The starting design is a 77-residue minibinder against a PqqD family protein of the HPr-rel-A system from Nitrosomonas.

Target: MIWVNNLISGFDGIYWYPNSSLLRIEEWDGEFTVFQPESGKTHFLNEMGLRILTVLDRSPATLEAICQELSAYFSLQLDAQFPGQIIRTLQRYEALGLITRVKENE

Starting design: MKSFKELFGDEGLKILKEILQSAIDDGEGVPMTDEAFDVFVGLMKILEEKKPEDLTEVDREAGEILREIMRIMREHR

The two are predicted to dock like this:
Amino acid sequence: MIWVNNLISGFDGIYWYPNSSLLRIEEWDGEFTVFQPESGKTHFLNEMGLRILTVLDRSPATLEAICQELSAYFSLQLDAQFPGQIIRTLQRYEALGLITRVKENE
Amino acid sequence: MKSFKELFGDEGLKILKEILQSAIDDGEGVPMTDEAFDVFVGLMKILEEKKPEDLTEVDREAGEILREIMRIMREHR
Repeated sequence: MIWVNNLISGFDGIYWYPNSSLLRIEEWDGEFTVFQPESGKTHFLNEMGLRILTVLDRSPATLEAICQELSAYFSLQLDAQFPGQIIRTLQRYEALGLITRVKENE
Repeated sequence: MKSFKELFGDEGLKILKEILQSAIDDGEGVPMTDEAFDVFVGLMKILEEKKPEDLTEVDREAGEILREIMRIMREHR
């Protein structure tokens, strides 16, 4: 799938990595508590937010790849606003210490 | 199924109250030790699995604290 959003091109070569594969995750009433032992913090996530962490735990990924995986998993039609929603979530997760970005040398 | 007091003793309610205070104080992510998280999740399972008439008084007290913690966490999500 070809992304035409300038936001995605601004993240070319940036891979997102999980900071820990040992999260403790418990479902409660369709929502997810996620305990991060390394920070000692517990977060409350929806299903899409949890899926992002699941994708990255399987394999580090670019913004484009994450969007493609989420679109496929949730049967979403991709629009120009979707990558912006996902990058805001990735930036929040980075600030919370759940993931880290790494820029690959070209 | 064991009661909240049987699983976590008298310390269980103290731990839940500390989690509640942490949730009030922190806008992003609630600080918990592994033990605190175990208490938090163990209570969720008690409340999910037991019939209301089988809840002990301590189960119900713990449940009120849990509901308030969850309300606060949802507000900051």

The binder's short strand pairs with target G40 and T42, while its third and fourth helices cover target W28, T33, F35 and F44. Salt bridges to target R24, E31 and R92 flank this patch. All structures and binding effects here are computed, not measured in a lab.

Each mutant is compared with the baseline, the best design so far. Residues belong to the binder unless marked as the target's.

## Mutant 1

What does D26E+V30K+M44Q+M70Y do? D26 grazes target K41, V30 pairs with target T42, and both methionines lie against target W28.

Prediction: It is expected to hurt binding badly. No reliable pose emerges, perhaps because more polar side chains suit the hydrophobic patch poorly.

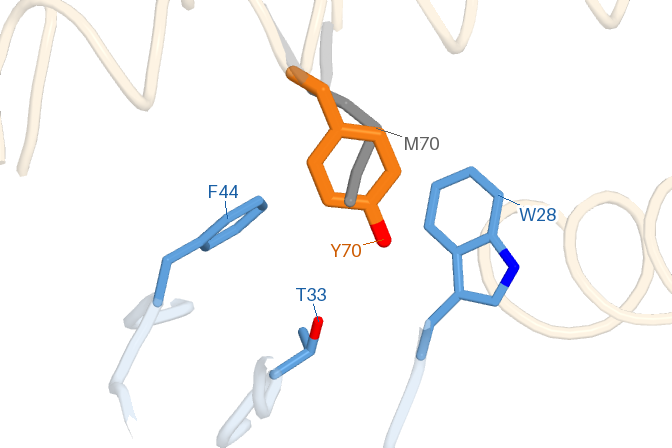
M70Y near target W28, T33 and F44, with the old side chain gray, the new one orange and target residues blue. Here and below, any dashes link polar atoms that lie close in one sampled model; the discussion ignores those that don't recur across predictions.

## Mutant 2

How about G29E+H76N? G29 brushes target K41, T42 and H43, and H76 skims target R92.

Prediction: Binding is predicted to diminish sharply. The placement becomes uncertain, which such light original contacts do not explain.

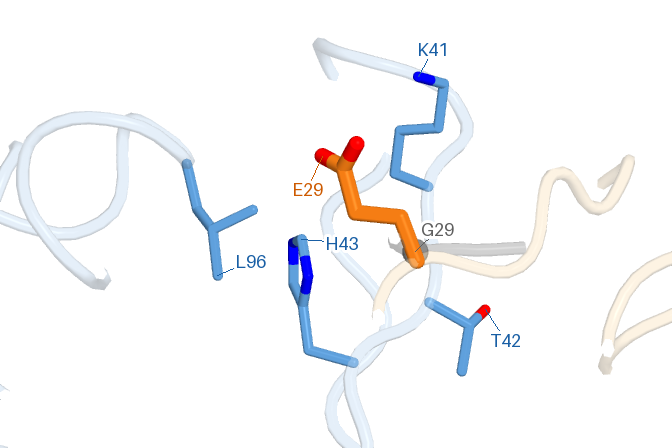
G29E beside target K41, T42, H43 and L96.

## Mutant 3

What happens with E28I+P31Q+V41N? E28 forms a salt bridge with target R92, P31 rests on target K41, and V41 on target E26.

Prediction: These swaps are expected to hurt greatly. The model finds no dependable pose, possibly reflecting the loss of a charge pair and a rigid proline.

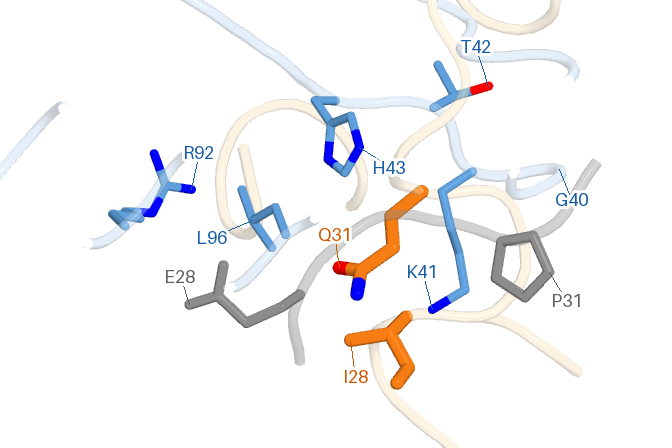
P31Q and E28I, overlaid on the earlier pose, near target K41, R92 and L96.

## Mutant 4

Where does F37W+D38Y lead? In helix 3, F37 sits against target R24, E26, F35 and T42, while D38 pairs with target R24.

Prediction: Expected binding is about the same, and the baseline stays. W37 also reaches target T33. Y38 makes no lasting contact, but D34 takes over the salt bridge, which may compensate.

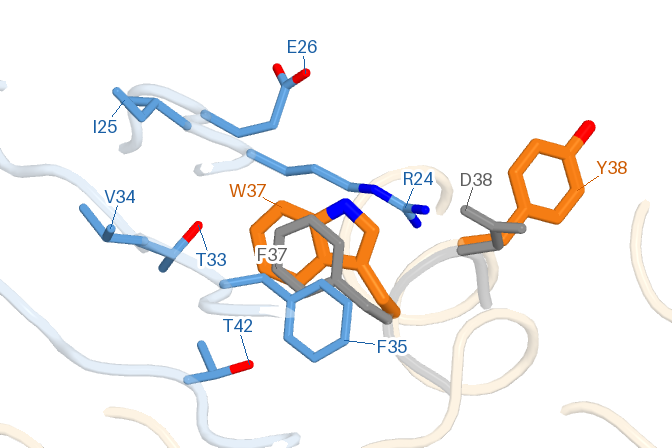
F37W and D38Y near target R24, E26, T33, F35 and T42.

## Mutant 5

What about F40L+K45R? F40 leans on target T33, and K45 only just reaches target E26.

Prediction: The pair is predicted to boost binding and becomes the baseline. R45 forms a salt bridge with target E26 and hydrogen-bonds to the backbone of target E27, while L40 makes little contact. Arginine's reach plausibly suits this acidic edge, though neither swap is tested alone.

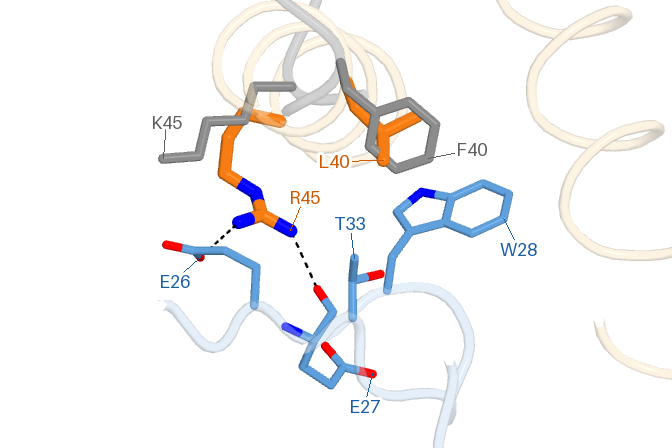
K45R and F40L near target E26, E27, W28 and T33.

## Mutant 6

How does G29E+D34E fare? G29 lightly touches the target strand around H43, and D34 rests against target F35.

Prediction: The combination is expected to hurt. Yet E29 forms a salt bridge with target K41, and E34 with target R24. The contacts do not explain the decline.

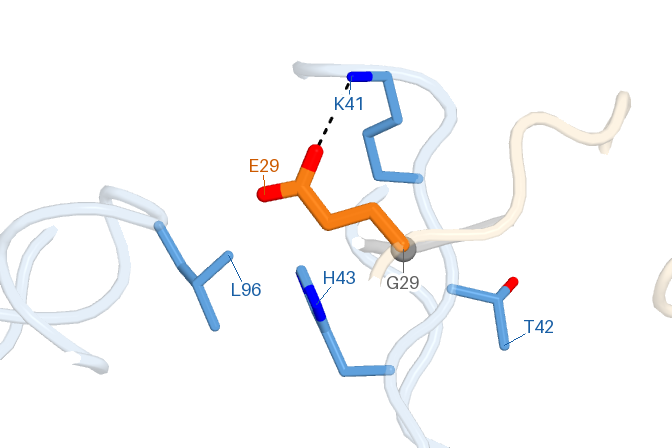
G29E with target K41, T42, H43 and L96.

## Mutant 7

And G29E+R77Q? G29 again skims the target strand. The terminal R77 pairs with target E31 and hydrogen-bonds to the backbone of target F44.

Prediction: A steep drop in binding is predicted. E29 bridges to target K41 and Q77 keeps the backbone bond, but the terminal salt bridge disappears, along with some packing by P31 and F37. Those losses may contribute.

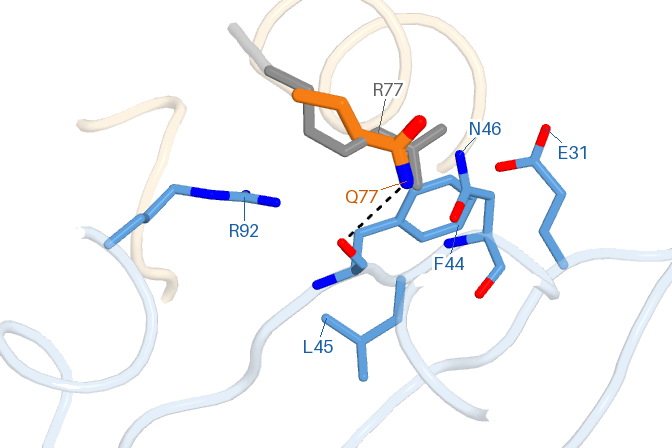
R77Q near target E31, F44, L45 and N46.

## Mutant 8

What comes of E48I+L66I+I69L? E48 and L66 both touch target W28, with E48 close to the like-charged target E27. I69 grazes target F44.

Prediction: This set is expected to hurt considerably. The repulsion goes and L69 settles on target F44, but I66 and M70 lose hold of target W28. Leaving that ring less covered may outweigh the gains.

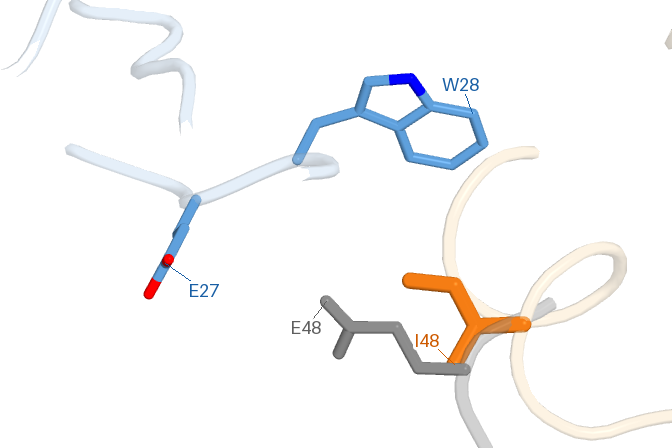
E48I beside target E27 and W28.

## Mutant 9

What does D34E+E48K+R77Q bring? D34 contacts target F35, E48 faces target E27, and R77 pairs with target E31.

Prediction: The trio is expected to help, and all three swaps carry forward. K48 forms salt bridges with target E26 and E27, E34 reaches target R24, and Q77 gives up its charge pair. The other two swaps appeared in losing mutants, so turning repulsion into attraction at position 48 is the likeliest reason.

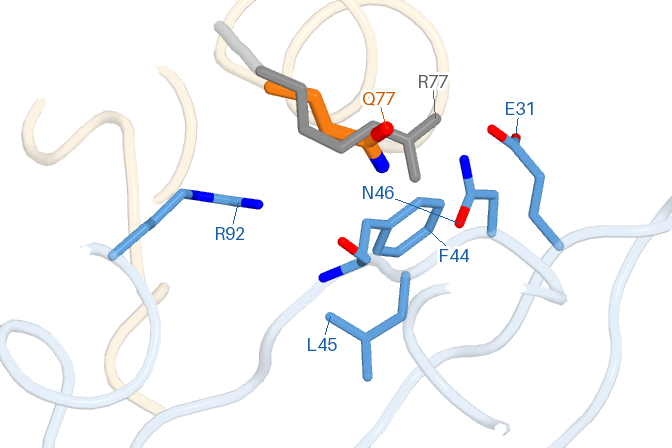
R77Q with target E31, F44, L45 and N46.

## Mutant 10

How about G29F+V30T+E34V+L66R? G29 and V30 run along the target strand, E34 pairs with target R24, and L66 covers target W28.

Prediction: These swaps are predicted to diminish binding severely. No convincing pose remains. Removing a salt bridge and putting charge at a hydrophobic contact could both matter.

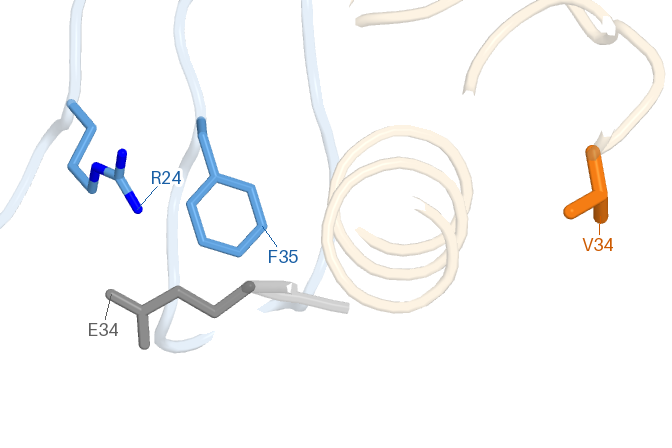
E34V, overlaid on the earlier pose, near target R24 and F35.

## Mutant 11

What follows from M32R+F37N+L47I? M32 pairs with target G40 and, like F37, lies against target T42. L47 touches target W28.

Prediction: Expected binding falls a long way. The binder has no trustworthy placement, plausibly because polar residues replace two hydrophobic anchors.

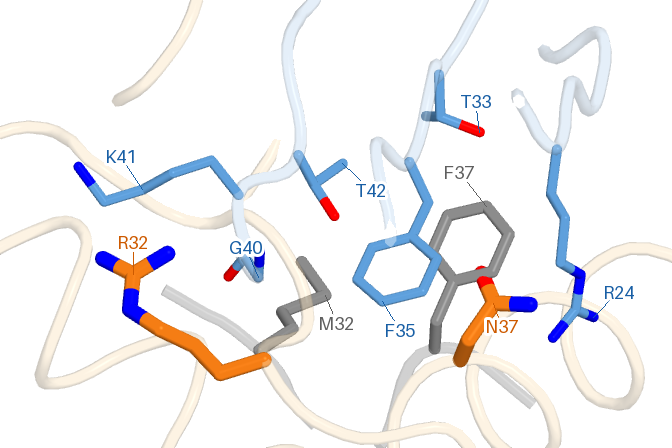
F37N and M32R, overlaid on the earlier pose, near target R24, F35, G40 and T42.

## Mutant 12

What about E28K+P31E+E34L? E28 and E34 pair with target R92 and R24 respectively, and P31 rests on target K41.

Prediction: The changes are expected to hurt. K28 and E31 only brush the target, while L34 packs without a charge partner. A new salt bridge from D26 to target K41 apparently cannot offset the lost ones.

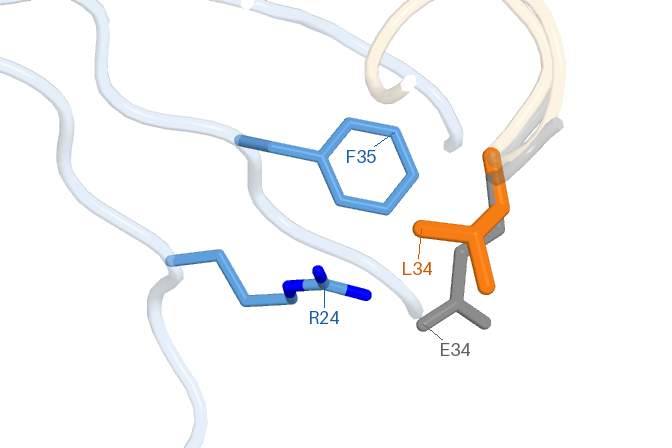
E34L beside target R24 and F35.

## Mutant 13

Where does G29E+R45K+E75R+Q77R land? G29 skims target H43, R45 pairs with target E26, E75 has no stable contact, and Q77 bonds to the backbone of target F44.

Prediction: Binding is predicted to diminish greatly. E29 bridges to target K41 and R77 to target E31, while R75 stays free. K45 loses its salt bridge, a possible cause consistent with mutant 5.

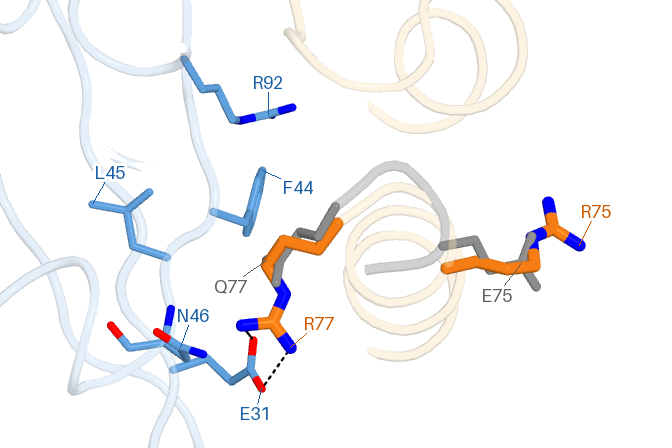
Q77R and E75R, shown with target E31, F44, L45 and N46.

## Mutant 14

What happens with G27P+G29E+L47A+R67Y? G27 and R67 make no lasting contact, G29 grazes the target strand, and L47 touches target W28.

Prediction: Together they are predicted to boost binding, giving a new baseline. Y67 joins A47 against target W28. E29 lies on target H43 and L96, and E28 and V30 gain hydrogen bonds to the target strand. P27 stays clear but may stiffen the loop. G29E previously featured only in losing mutants, so its context probably matters.

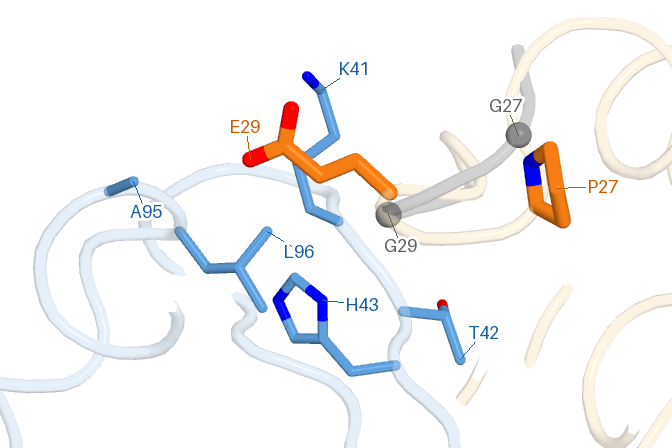
G29E and G27P, shown with target K41, T42, H43 and L96.

## Mutant 15

How does R45K+K48E fare? Both original residues pair with target E26, and K48 also with target E27.

Prediction: Reverting them is expected to hurt badly. K45 loses steady contact and E48 sits near the like-charged target E27, suggesting that this edge needs positive partners.

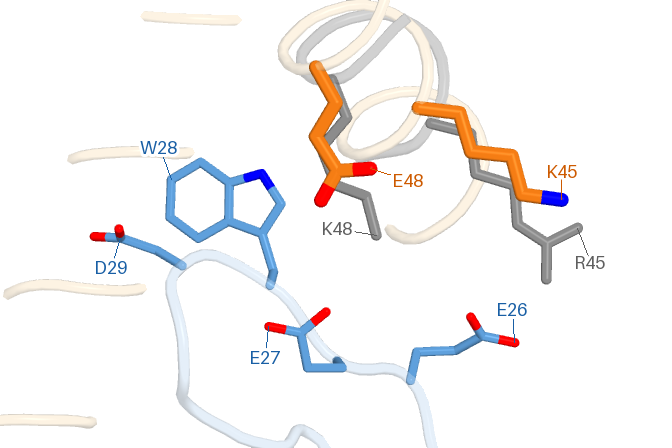
K48E and R45K near target E26, E27, W28 and D29.

## Mutant 16

What does E29I+E34D+K48E do? E29 rests on target H43 and L96, E34 pairs with target R24, and K48 with target E26 and E27.

Prediction: A large loss of binding is expected. I29 still packs, but D34 falls short of target R24 and E48 restores the repulsion. The lost salt bridges are the probable cause.

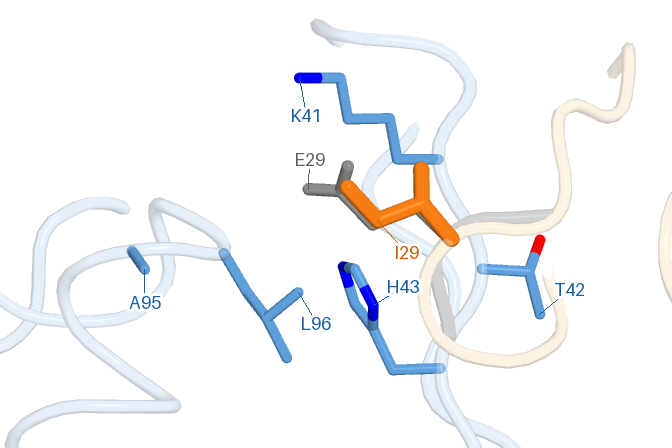
E29I beside target K41, H43, A95 and L96.

## What this target wants

The best design is mutant 14, with a confidently modelled interface and far better predicted binding than the start. It carries G27P+G29E+D34E+F40L+K45R+L47A+E48K+R67Y+R77Q.

Final design: MKSFKELFGDEGLKILKEILQSAIDDPEEVPMTEEAFDVLVGLMRIAKEKKPEDLTEVDREAGEILYEIMRIMREHQ

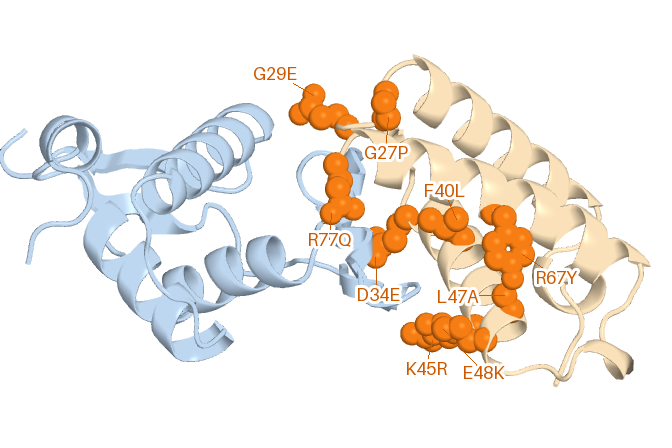
The final complex, with the target pale blue, the binder pale orange and changed side chains as orange spheres.

The predictions favor positive side chains facing target E26 and E27, namely arginine at 45 and lysine at 48, and acids at 34 and 38 facing target R24. R74 supplies a positive partner for target D29 and E31.

Between these charges, they favor hydrophobic cover: M44, L66, Y67 and M70 around target W28, M70 and M73 on target F44, and an aromatic at 37 against target F35. V30 and M32 hold the strand pairing with target T42 and G40.

They disfavor an acid at 48, lysine at 45 and polar replacements in the hydrophobic patch. Because swaps always came in groups, these preferences are inferences, and an added salt bridge does not guarantee better predicted binding.